# Reading a nanobody interface, one mutation at a time

Let's begin with the starting design, a nanobody that lies across a helical surface and the neighbouring strands of its target, an HTH arsR-type domain-containing protein from Halobacteriales. Every structure and outcome we discuss is computed, a prediction of binding with no measurement behind it.

Here is the target: MVRDLADDAPELQDVLDALDDPACRRIIMELRDPMTARELADATDIPLSTLYRKLDMLSEASLVDERTEIREDGHHTSRYRITVESVNISLTDDREFDVSIDRPPETTDERLERLWTEVRKET

And here is the starting nanobody: QVQLQESGGGLVQTGGSLRLSCKASGRDSYGYAYAWSRQAPGKQREFVASISGIGGTTYYSGSVKGRFTVSRDNAKETVYLQMNDLKPEDSAVYYCAAREDGSLSSFLDDYDYWGRGTQVTVSS

A model of the two together, with the target as the first chain:
Amino acid sequence: MVRDLADDAPELQDVLDALDDPACRRIIMELRDPMTARELADATDIPLSTLYRKLDMLSEASLVDERTEIREDGHHTSRYRITVESVNISLTDDREFDVSIDRPPETTDERLERLWTEVRKET
Amino acid sequence: QVQLQESGGGLVQTGGSLRLSCKASGRDSYGYAYAWSRQAPGKQREFVASISGIGGTTYYSGSVKGRFTVSRDNAKETVYLQMNDLKPEDSAVYYCAAREDGSLSSFLDDYDYWGRGTQVTVSS
């Protein structure tokens, strides 16, 4: 009776729904670097409430995720970033559609943070 | 304008549970962050818990962490605070707040809209 494991791969329909949406595609194209929802709304000229609905679609499709930053004064700020470099859709031998998402390469900032964490652990 | 209406307060014995609700209405508030605060007589209003807009990330004050759970139902435009293992120190008026910036915050002055509050009383 075990429920399916948390799905690393998104559902095909969720990916297709997100990529079919012009606003979702505009958001993806704007996300060169992590951005807040307000910054995205300004950059895309999409009203804030609509932008949030599109971000939800993108998150369900595993194309975007949210990162929460904690500033030293205790404030939290959320930024959204792209979690996809490419989307692959194929027809399997069993005649089922399969979707897979390739993640972007590690950035220099992410690499430096990982290396800093490694140094801290050894000291 | 977003209007917030809290409900679910009442009288409960020490160790009991209550679930508070905060219903948002007026303007579409999809993606807003929400917080709960409380104010006991003679004390300043204090932060209790918050939840971010899209990601659903939560944050709790130390005094309630492990006993309270904040959650949301976007379809109903409602935020909840499940309060377990209640103590007399939890007695207060509880207020719901919303922030257009969907990032959660423990700073109450970051919140744009506030409800009228609901009374929670925990008896010894």

We number residues sequentially along each chain, without an antibody numbering scheme.

In CDR1, the binder's D28 packs on the target's S49 and forms a salt bridge with R53, while the binder's Y30 rests on Y52, R53 and D56. From CDR2, I54 lies against the target's Y52, L55, D56 and Y80. In CDR3, E100 pairs with the target's R38, and the backbones of E100 and G102 hydrogen-bond to its Y52. Further along that loop, S103, L104, F107 and D110 meet the target between D73 and S78. This design is our first running best.

## Trial 1: Y59L

We open in CDR2 with Y59L, which trades an aromatic ring for a branched aliphatic side chain. The binder's Y59 has no consistent contact with the target.

The model suggests that Y59L leaves affinity about where it was. The leucine only grazes the target's H76, and elsewhere the backbone of the binder's D101 picks up a hydrogen bond to the target's Y52. Position 59 seems to contribute little in this pose, and we keep the tyrosine.

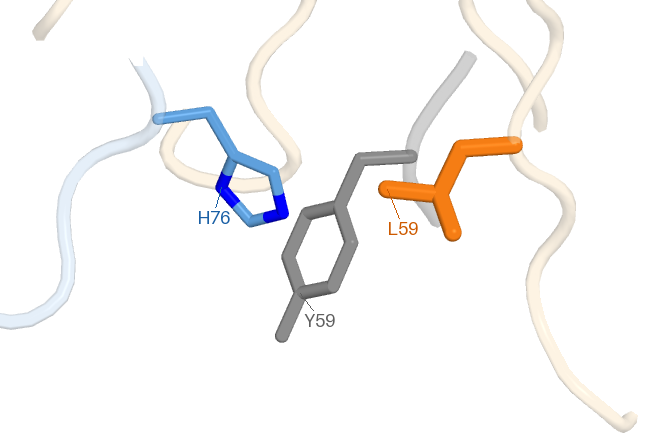
Y59L beside the target's H76, with the old side chain in gray, the new one in orange and the target in blue. The close-ups each come from a single predicted structure, whose polar contacts are dashed; some don't hold up in repeat predictions, and the text doesn't count them.

## Trial 2: S106P

Now to CDR3, where the binder's S106 just brushes the target's G74. S106P puts in a proline, which restricts the backbone and removes its amide hydrogen.

Introducing S106P keeps predicted affinity roughly level. The model cannot place this variant with confidence, though, so we have no contacts to interpret and should hold the tie loosely. Serine stays.

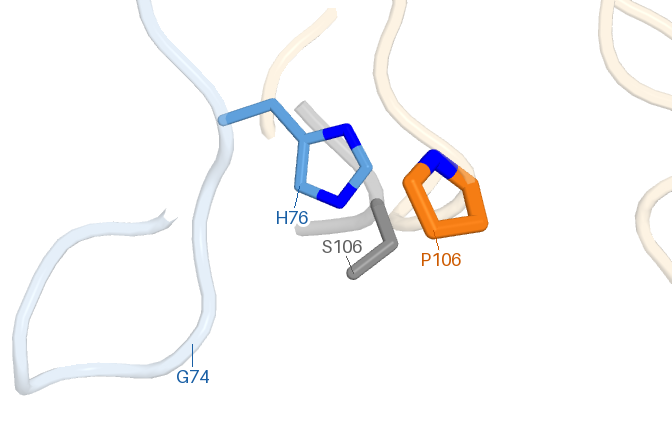
S106P with the target's G74 and H76.

## Trial 3: G31V

The binder's G31, in CDR1, makes only glancing contact with the target's Y52. G31V adds a branched side chain where there was none.

G31V leaves the nanobody a weaker binder in the prediction, and no reliable pose emerges. There may be too little room beside the target's helix, or the loop may need a backbone shape that glycine adopts easily. We retain the glycine.

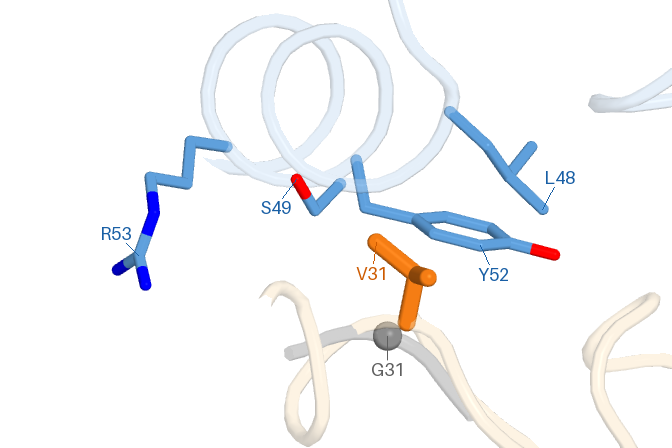
G31V laid onto the earlier design's pose, with the target's L48, S49, Y52 and R53.

## Trial 4: Y59R

Back at the binder's Y59, which has no steady partner, Y59R offers a long, positively charged side chain.

The Y59R variant is predicted to perform on par with the running best. Like the leucine, the arginine merely skims the target's H76. Its charge apparently finds nothing to pair with, and the mutation is set aside.

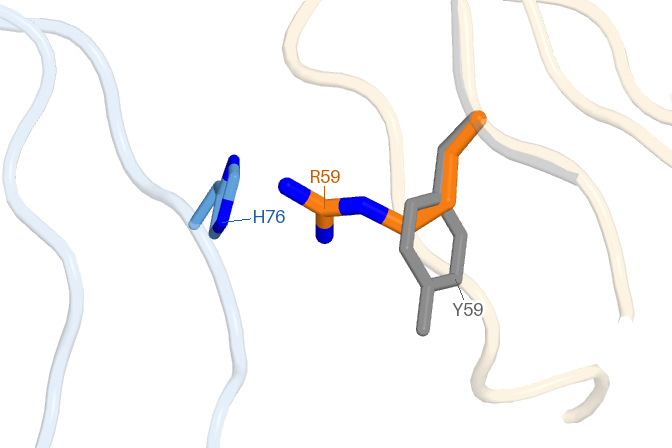
Y59R near the target's H76, with the old binder laid onto the new pose.

## Trial 5: Y32F

Y32F removes the hydroxyl from the binder's Y32, a CDR1 residue in light contact with the target's Y52.

The model suggests that affinity is essentially unchanged. Phenylalanine makes the same light contact, so the hydroxyl is probably doing little for binding. Elsewhere, the binder's R99 comes near the target's R71, bringing two positive charges together. We stay with tyrosine.

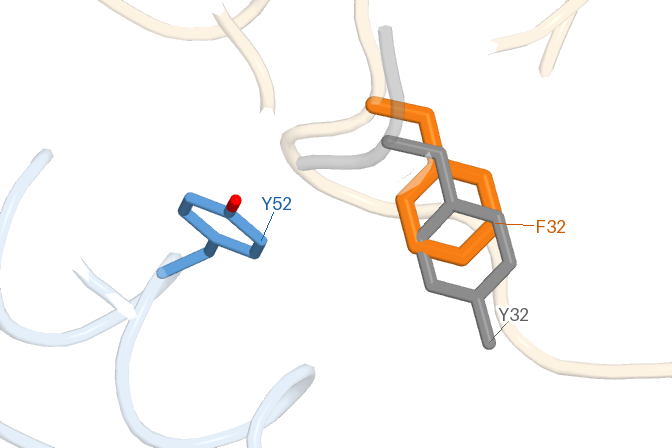
Y32F next to the target's Y52.

## Trial 6: Y59T

Y59T puts a small, polar threonine in place of the binder's Y59, whose ring still has no regular target contact.

Introducing Y59T holds computed affinity about steady. Threonine finds no partner either, and the binder's L104 loses its packing on the target's H76. With aliphatic, charged and polar replacements all tying, position 59 looks indifferent in this pose. The starting design remains the running best.

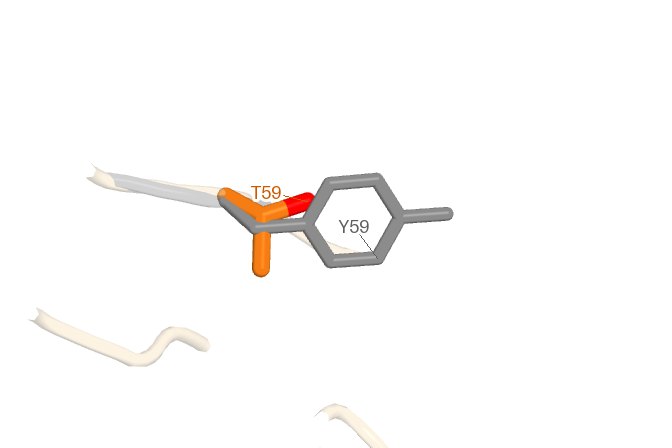
Y59T, with the old binder laid onto the new pose and no target residue close enough to draw.

## Trial 7: Y30S

Y30S keeps a hydroxyl in CDR1 but takes away the ring. The binder's Y30 packs on the target's Y52, R53 and D56, and also hydrogen-bonds to D56.

Y30S makes for a weaker predicted binder, and the model no longer settles on a trustworthy pose. Serine is presumably too short to cover that helical surface or to reach D56 as tyrosine does. We keep Y30.

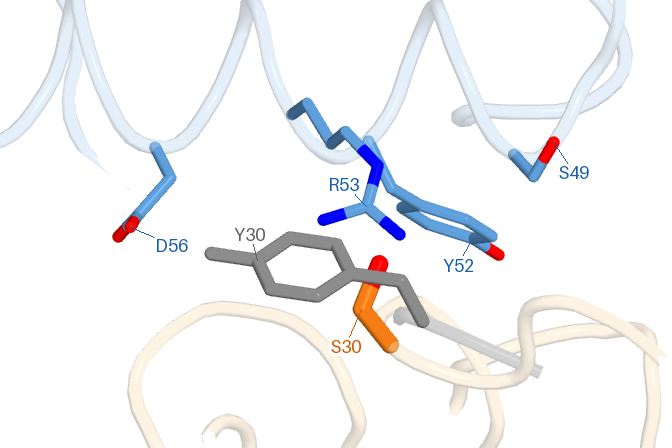
Y30S laid onto the earlier design's pose, with the target's S49, Y52, R53 and D56.

## Trial 8: G31K

Next door, G31K replaces the binder's G31, which grazes the target's Y52, with a flexible, positively charged lysine.

The G31K variant performs worse than the running best in the model, and its placement is uncertain. The target's nearby R53 could repel a lysine, but uncharged valine also loses ground here. A need for glycine's small size or backbone freedom would explain both, so glycine stays.

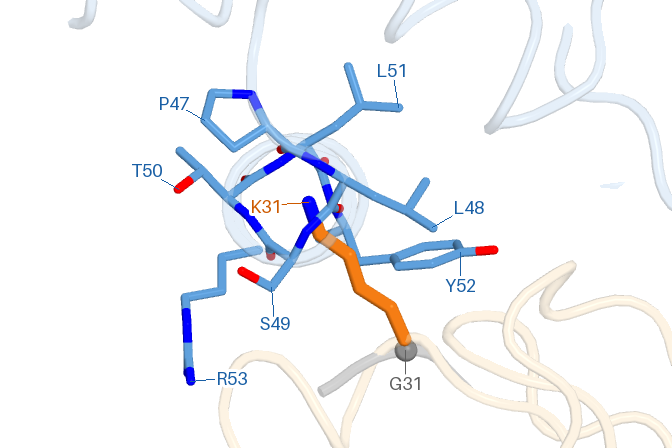
G31K laid onto the earlier design's pose, with the target's P47 through R53.

## Trial 9: S106D

We return to the binder's S106 and its faint contact with the target's G74. S106D gives this CDR3 position a short, negatively charged side chain.

The model suggests that S106D leaves affinity higher than before. The aspartate packs on the target's H75 and H76 and hydrogen-bonds to both. It also bonds to the backbone of H76, and the two backbones pair up. A carboxylate is a natural acceptor for histidine and amide donors, which probably helps it fasten this stretch.

The pose shifts as well. The binder's T57 now hydrogen-bonds to the target's E66, Y59 to H76, and the L104 backbone to T77, while the binder's D28, S103 and L104 give up some packing. Notice that Y59 now has a partner, so its earlier tolerance may no longer apply. We carry S106D forward.

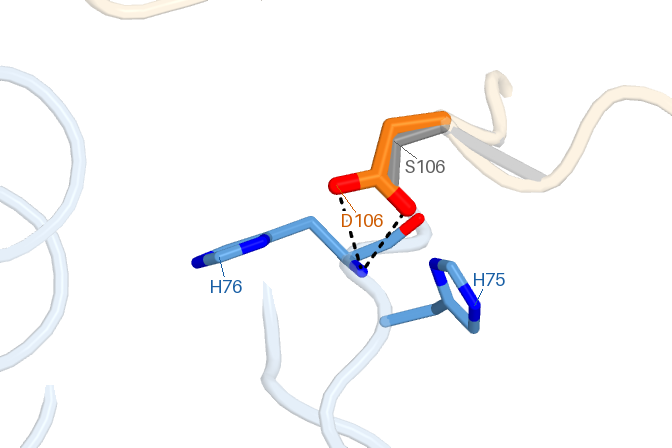
S106D with the target's H75 and H76, the old binder laid onto the new pose.

## Trial 10: G55W

On that background, G55W exchanges the smallest residue for the largest. The binder's G55, in CDR2, scarcely meets the target's E66.

Introducing G55W raises predicted affinity by a large margin. The tryptophan packs on the target's S59, V64, D65, E66 and Y80, and hydrogen-bonds to S59. It appears to fill a vacant patch between helix and strands, offering both a broad ring and a polar NH.

The binder's I54 loses its contact with the target's Y80, while in CDR3, D101 gains packing on A37 and hydrogen bonds to T36 and the A37 backbone. G55W joins S106D in the running best.

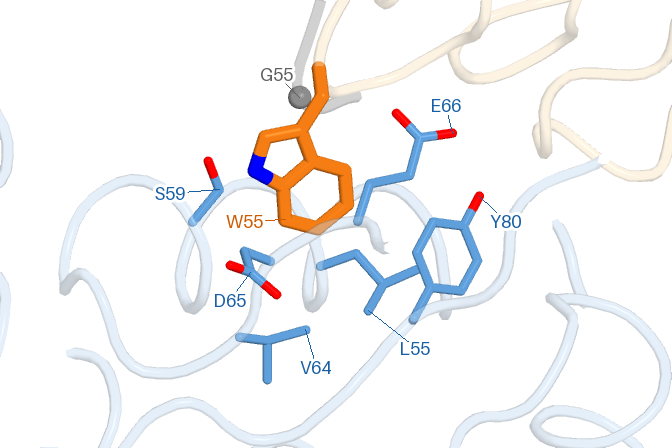
G55W among the target's L55, S59, V64, D65, E66 and Y80.

## Trial 11: L104D

L104D turns a hydrophobic CDR3 side chain into an acid. The binder's L104 packs on the target's T77, and its backbone hydrogen-bonds to T77 and S78, pairing with the S78 backbone.

L104D leaves us with a weaker binder, as modelled. The backbone bonds survive and the aspartate adds one to S78, but the packing on T77 goes and the new charge sits close to the target's E66. The binder's D106 also loses a hydrogen bond to H76. Repulsion and lost packing likely outweigh the bonds gained, and we keep leucine.

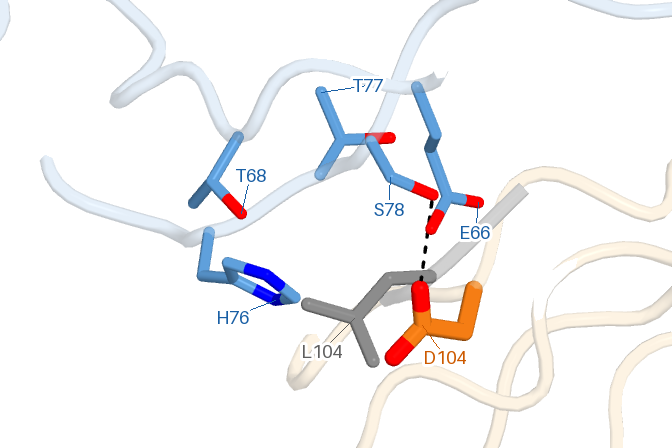
L104D with the target's E66, T68, H76, T77 and S78.

## Trial 12: D101E

D101E lengthens a CDR3 acid by one methylene. The binder's D101 packs on the target's A37 and R38, and hydrogen-bonds to their backbones and to T36.

The D101E variant is expected to perform about as well as the running best. Glutamate keeps the bonds to the A37 and R38 backbones and packs on T36 and A37, though the hydrogen bond to T36 is gone. Those backbone amides lie at the start of a helix, a favorable place for negative charge, and either acid seems able to serve them. We continue with aspartate.

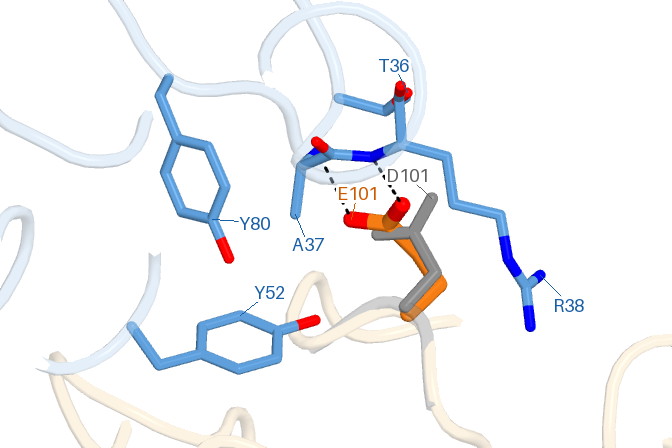
D101E with the target's T36, A37, R38, Y52 and Y80.

## Trial 13: D101F

D101F puts a nonpolar ring at the same site, where the binder's aspartate bonds to the target's T36 and the backbones of A37 and R38.

The model suggests that D101F leaves affinity far lower than before. Phenylalanine packs on the target's A37, R38 and L48, but makes none of those hydrogen bonds. Taken with the glutamate result, this suggests that the site needs an acceptor and that extra packing is a poor substitute. D101 remains.

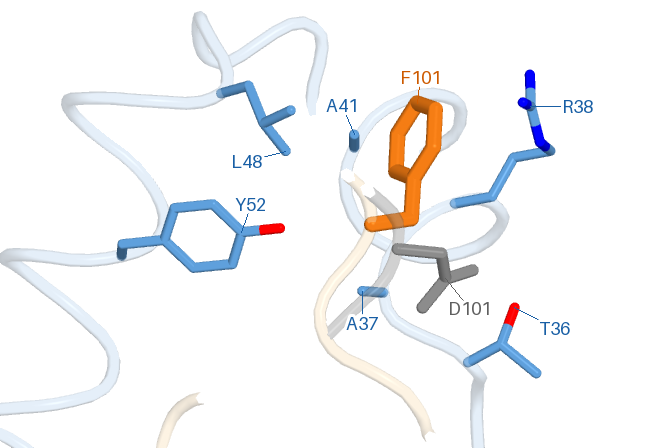
D101F with the target's T36, A37, R38, A41, L48 and Y52.

## Trial 14: S103Y

In the running best, the binder's S103 sits loosely against the target's T36, E66, S78 and Y80. S103Y brings a large aromatic side chain into that space.

Introducing S103Y lowers predicted affinity sharply. The tyrosine packs on the target's T36 and T77, and the contacts alone do not explain so large a drop. Perhaps the long, rigid ring fits awkwardly here. We discard the mutation.

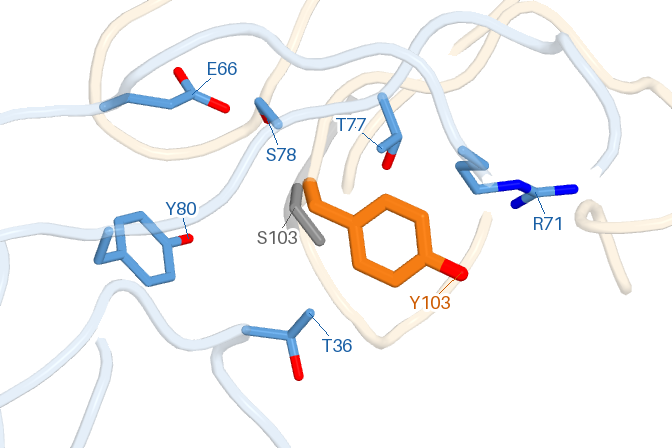
S103Y with the target's T36, E66, R71, T77, S78 and Y80.

## Trial 15: S103I

S103I tries a branched aliphatic side chain in place of the same serine, with its light contacts to the target's T36, E66, S78 and Y80.

S103I leaves the nanobody a stronger binder in the prediction. Isoleucine packs on the target's T36, S78 and Y80. The binder's W55 also gains packing on the target's L55, and the L104 backbone bonds to E66. The likely lesson is one of shape: isoleucine fills a space that serine leaves open and tyrosine suits poorly.

The binder's R99 moves away from the target's R71, but that also happens with S103Y, so it cannot explain the difference. We carry S103I forward.

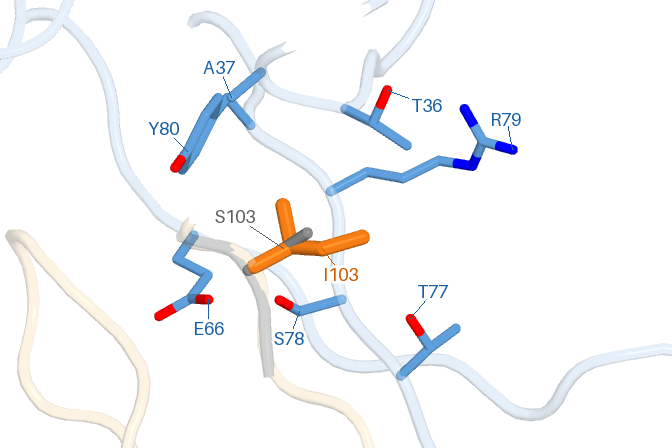
S103I with the target's T36, A37, E66, T77, S78, R79 and Y80.

## Trial 16: L104Y

L104Y swaps the binder's leucine for a larger aromatic residue. L104 now packs on the target's T77, with backbone hydrogen bonds to E66, T77 and S78.

The L104Y variant performs far worse than the running best in the model. The pose shifts, leaving the tyrosine just grazing the target's H76. CDR1 gains some packing, but the binder's W55 loses its hold on the target's L55 and its bond to S59, and the binder's S52 loses a bond to E66. The ring probably cannot fit while the backbone stays paired with the strand. Leucine, favored over both acid and aromatic, stays.

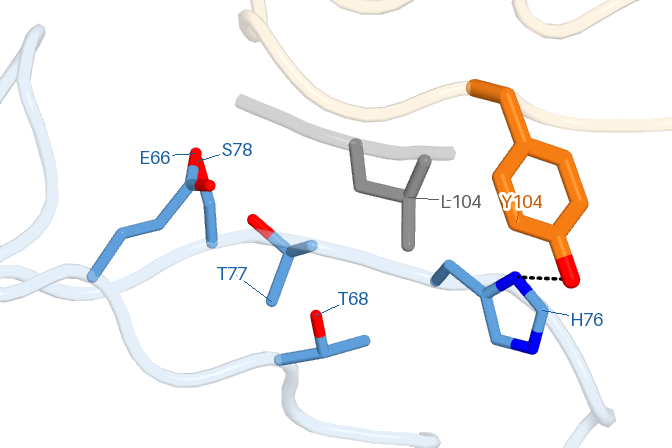
L104Y with the target's E66, T68, H76, T77 and S78.

## Trial 17: D106H

D106H replaces a carboxylate with an imidazole ring. The binder's D106 packs on and hydrogen-bonds to the target's H75 and H76, including the H76 backbone.

The model suggests that D106H leaves affinity much lower, and it offers no dependable pose. A bulkier, largely neutral histidine presumably cannot reproduce the aspartate's compact network of bonds. We keep D106.

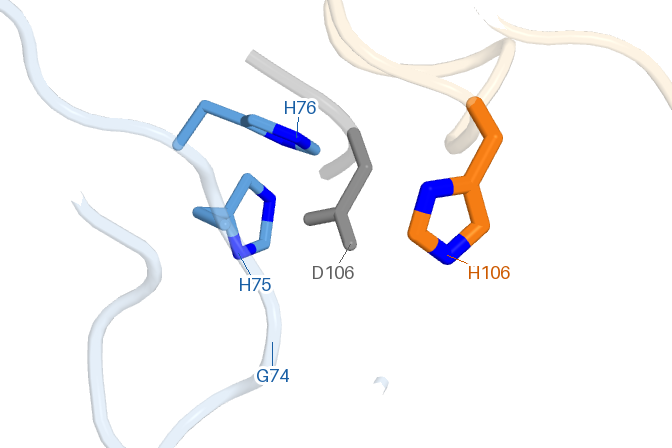
D106H with the target's G74, H75 and H76.

## What this target wants

The best design overall carries S106D, G55W and S103I. It is predicted to bind far better than the start, and the model is confident of its interface.

Here is its sequence: QVQLQESGGGLVQTGGSLRLSCKASGRDSYGYAYAWSRQAPGKQREFVASISGIWGTTYYSGSVKGRFTVSRDNAKETVYLQMNDLKPEDSAVYYCAAREDGILSDFLDDYDYWGRGTQVTVSS

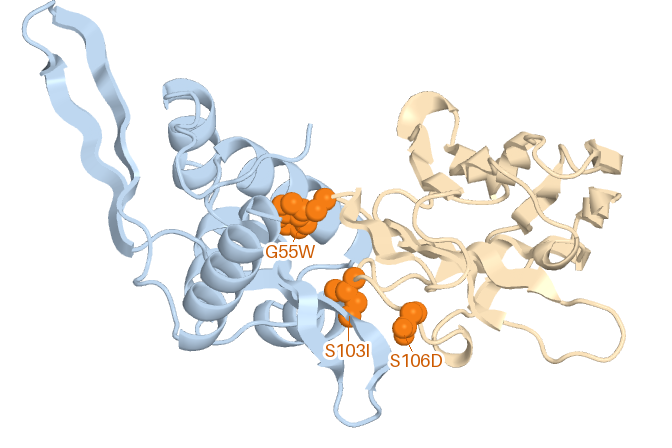
The final complex, with the target in pale blue, the binder in pale orange and the side chains that differ from the start as orange spheres.

Along the target's helix, the predictions favor keeping the binder's Y30 against Y52, R53 and D56, with glycine beside it at 31. Where helix meets strands, they favor tryptophan at binder position 55, covering the target's L55, S59, V64 to E66 and Y80.

In CDR3, they favor two acids that accept hydrogen bonds: aspartate or glutamate at 101 for the target's A37 and R38 backbones, and aspartate at 106 for H75 and H76. Between them belong medium-sized aliphatic residues, isoleucine at 103 and leucine at 104, whose backbone pairs with the target's strand. The binder's D28, E100 and D110 form salt bridges with the target's R53, R38 and R71, though no trial tests them.

The predictions argue against shrinking the binder's Y30, adding bulk at 31, placing an acid at 104 near the target's E66, or putting the aromatic residues tried here at 101, 103, 104 or 106. A big ring pays off in the model at position 55, where the target appears to have room for it.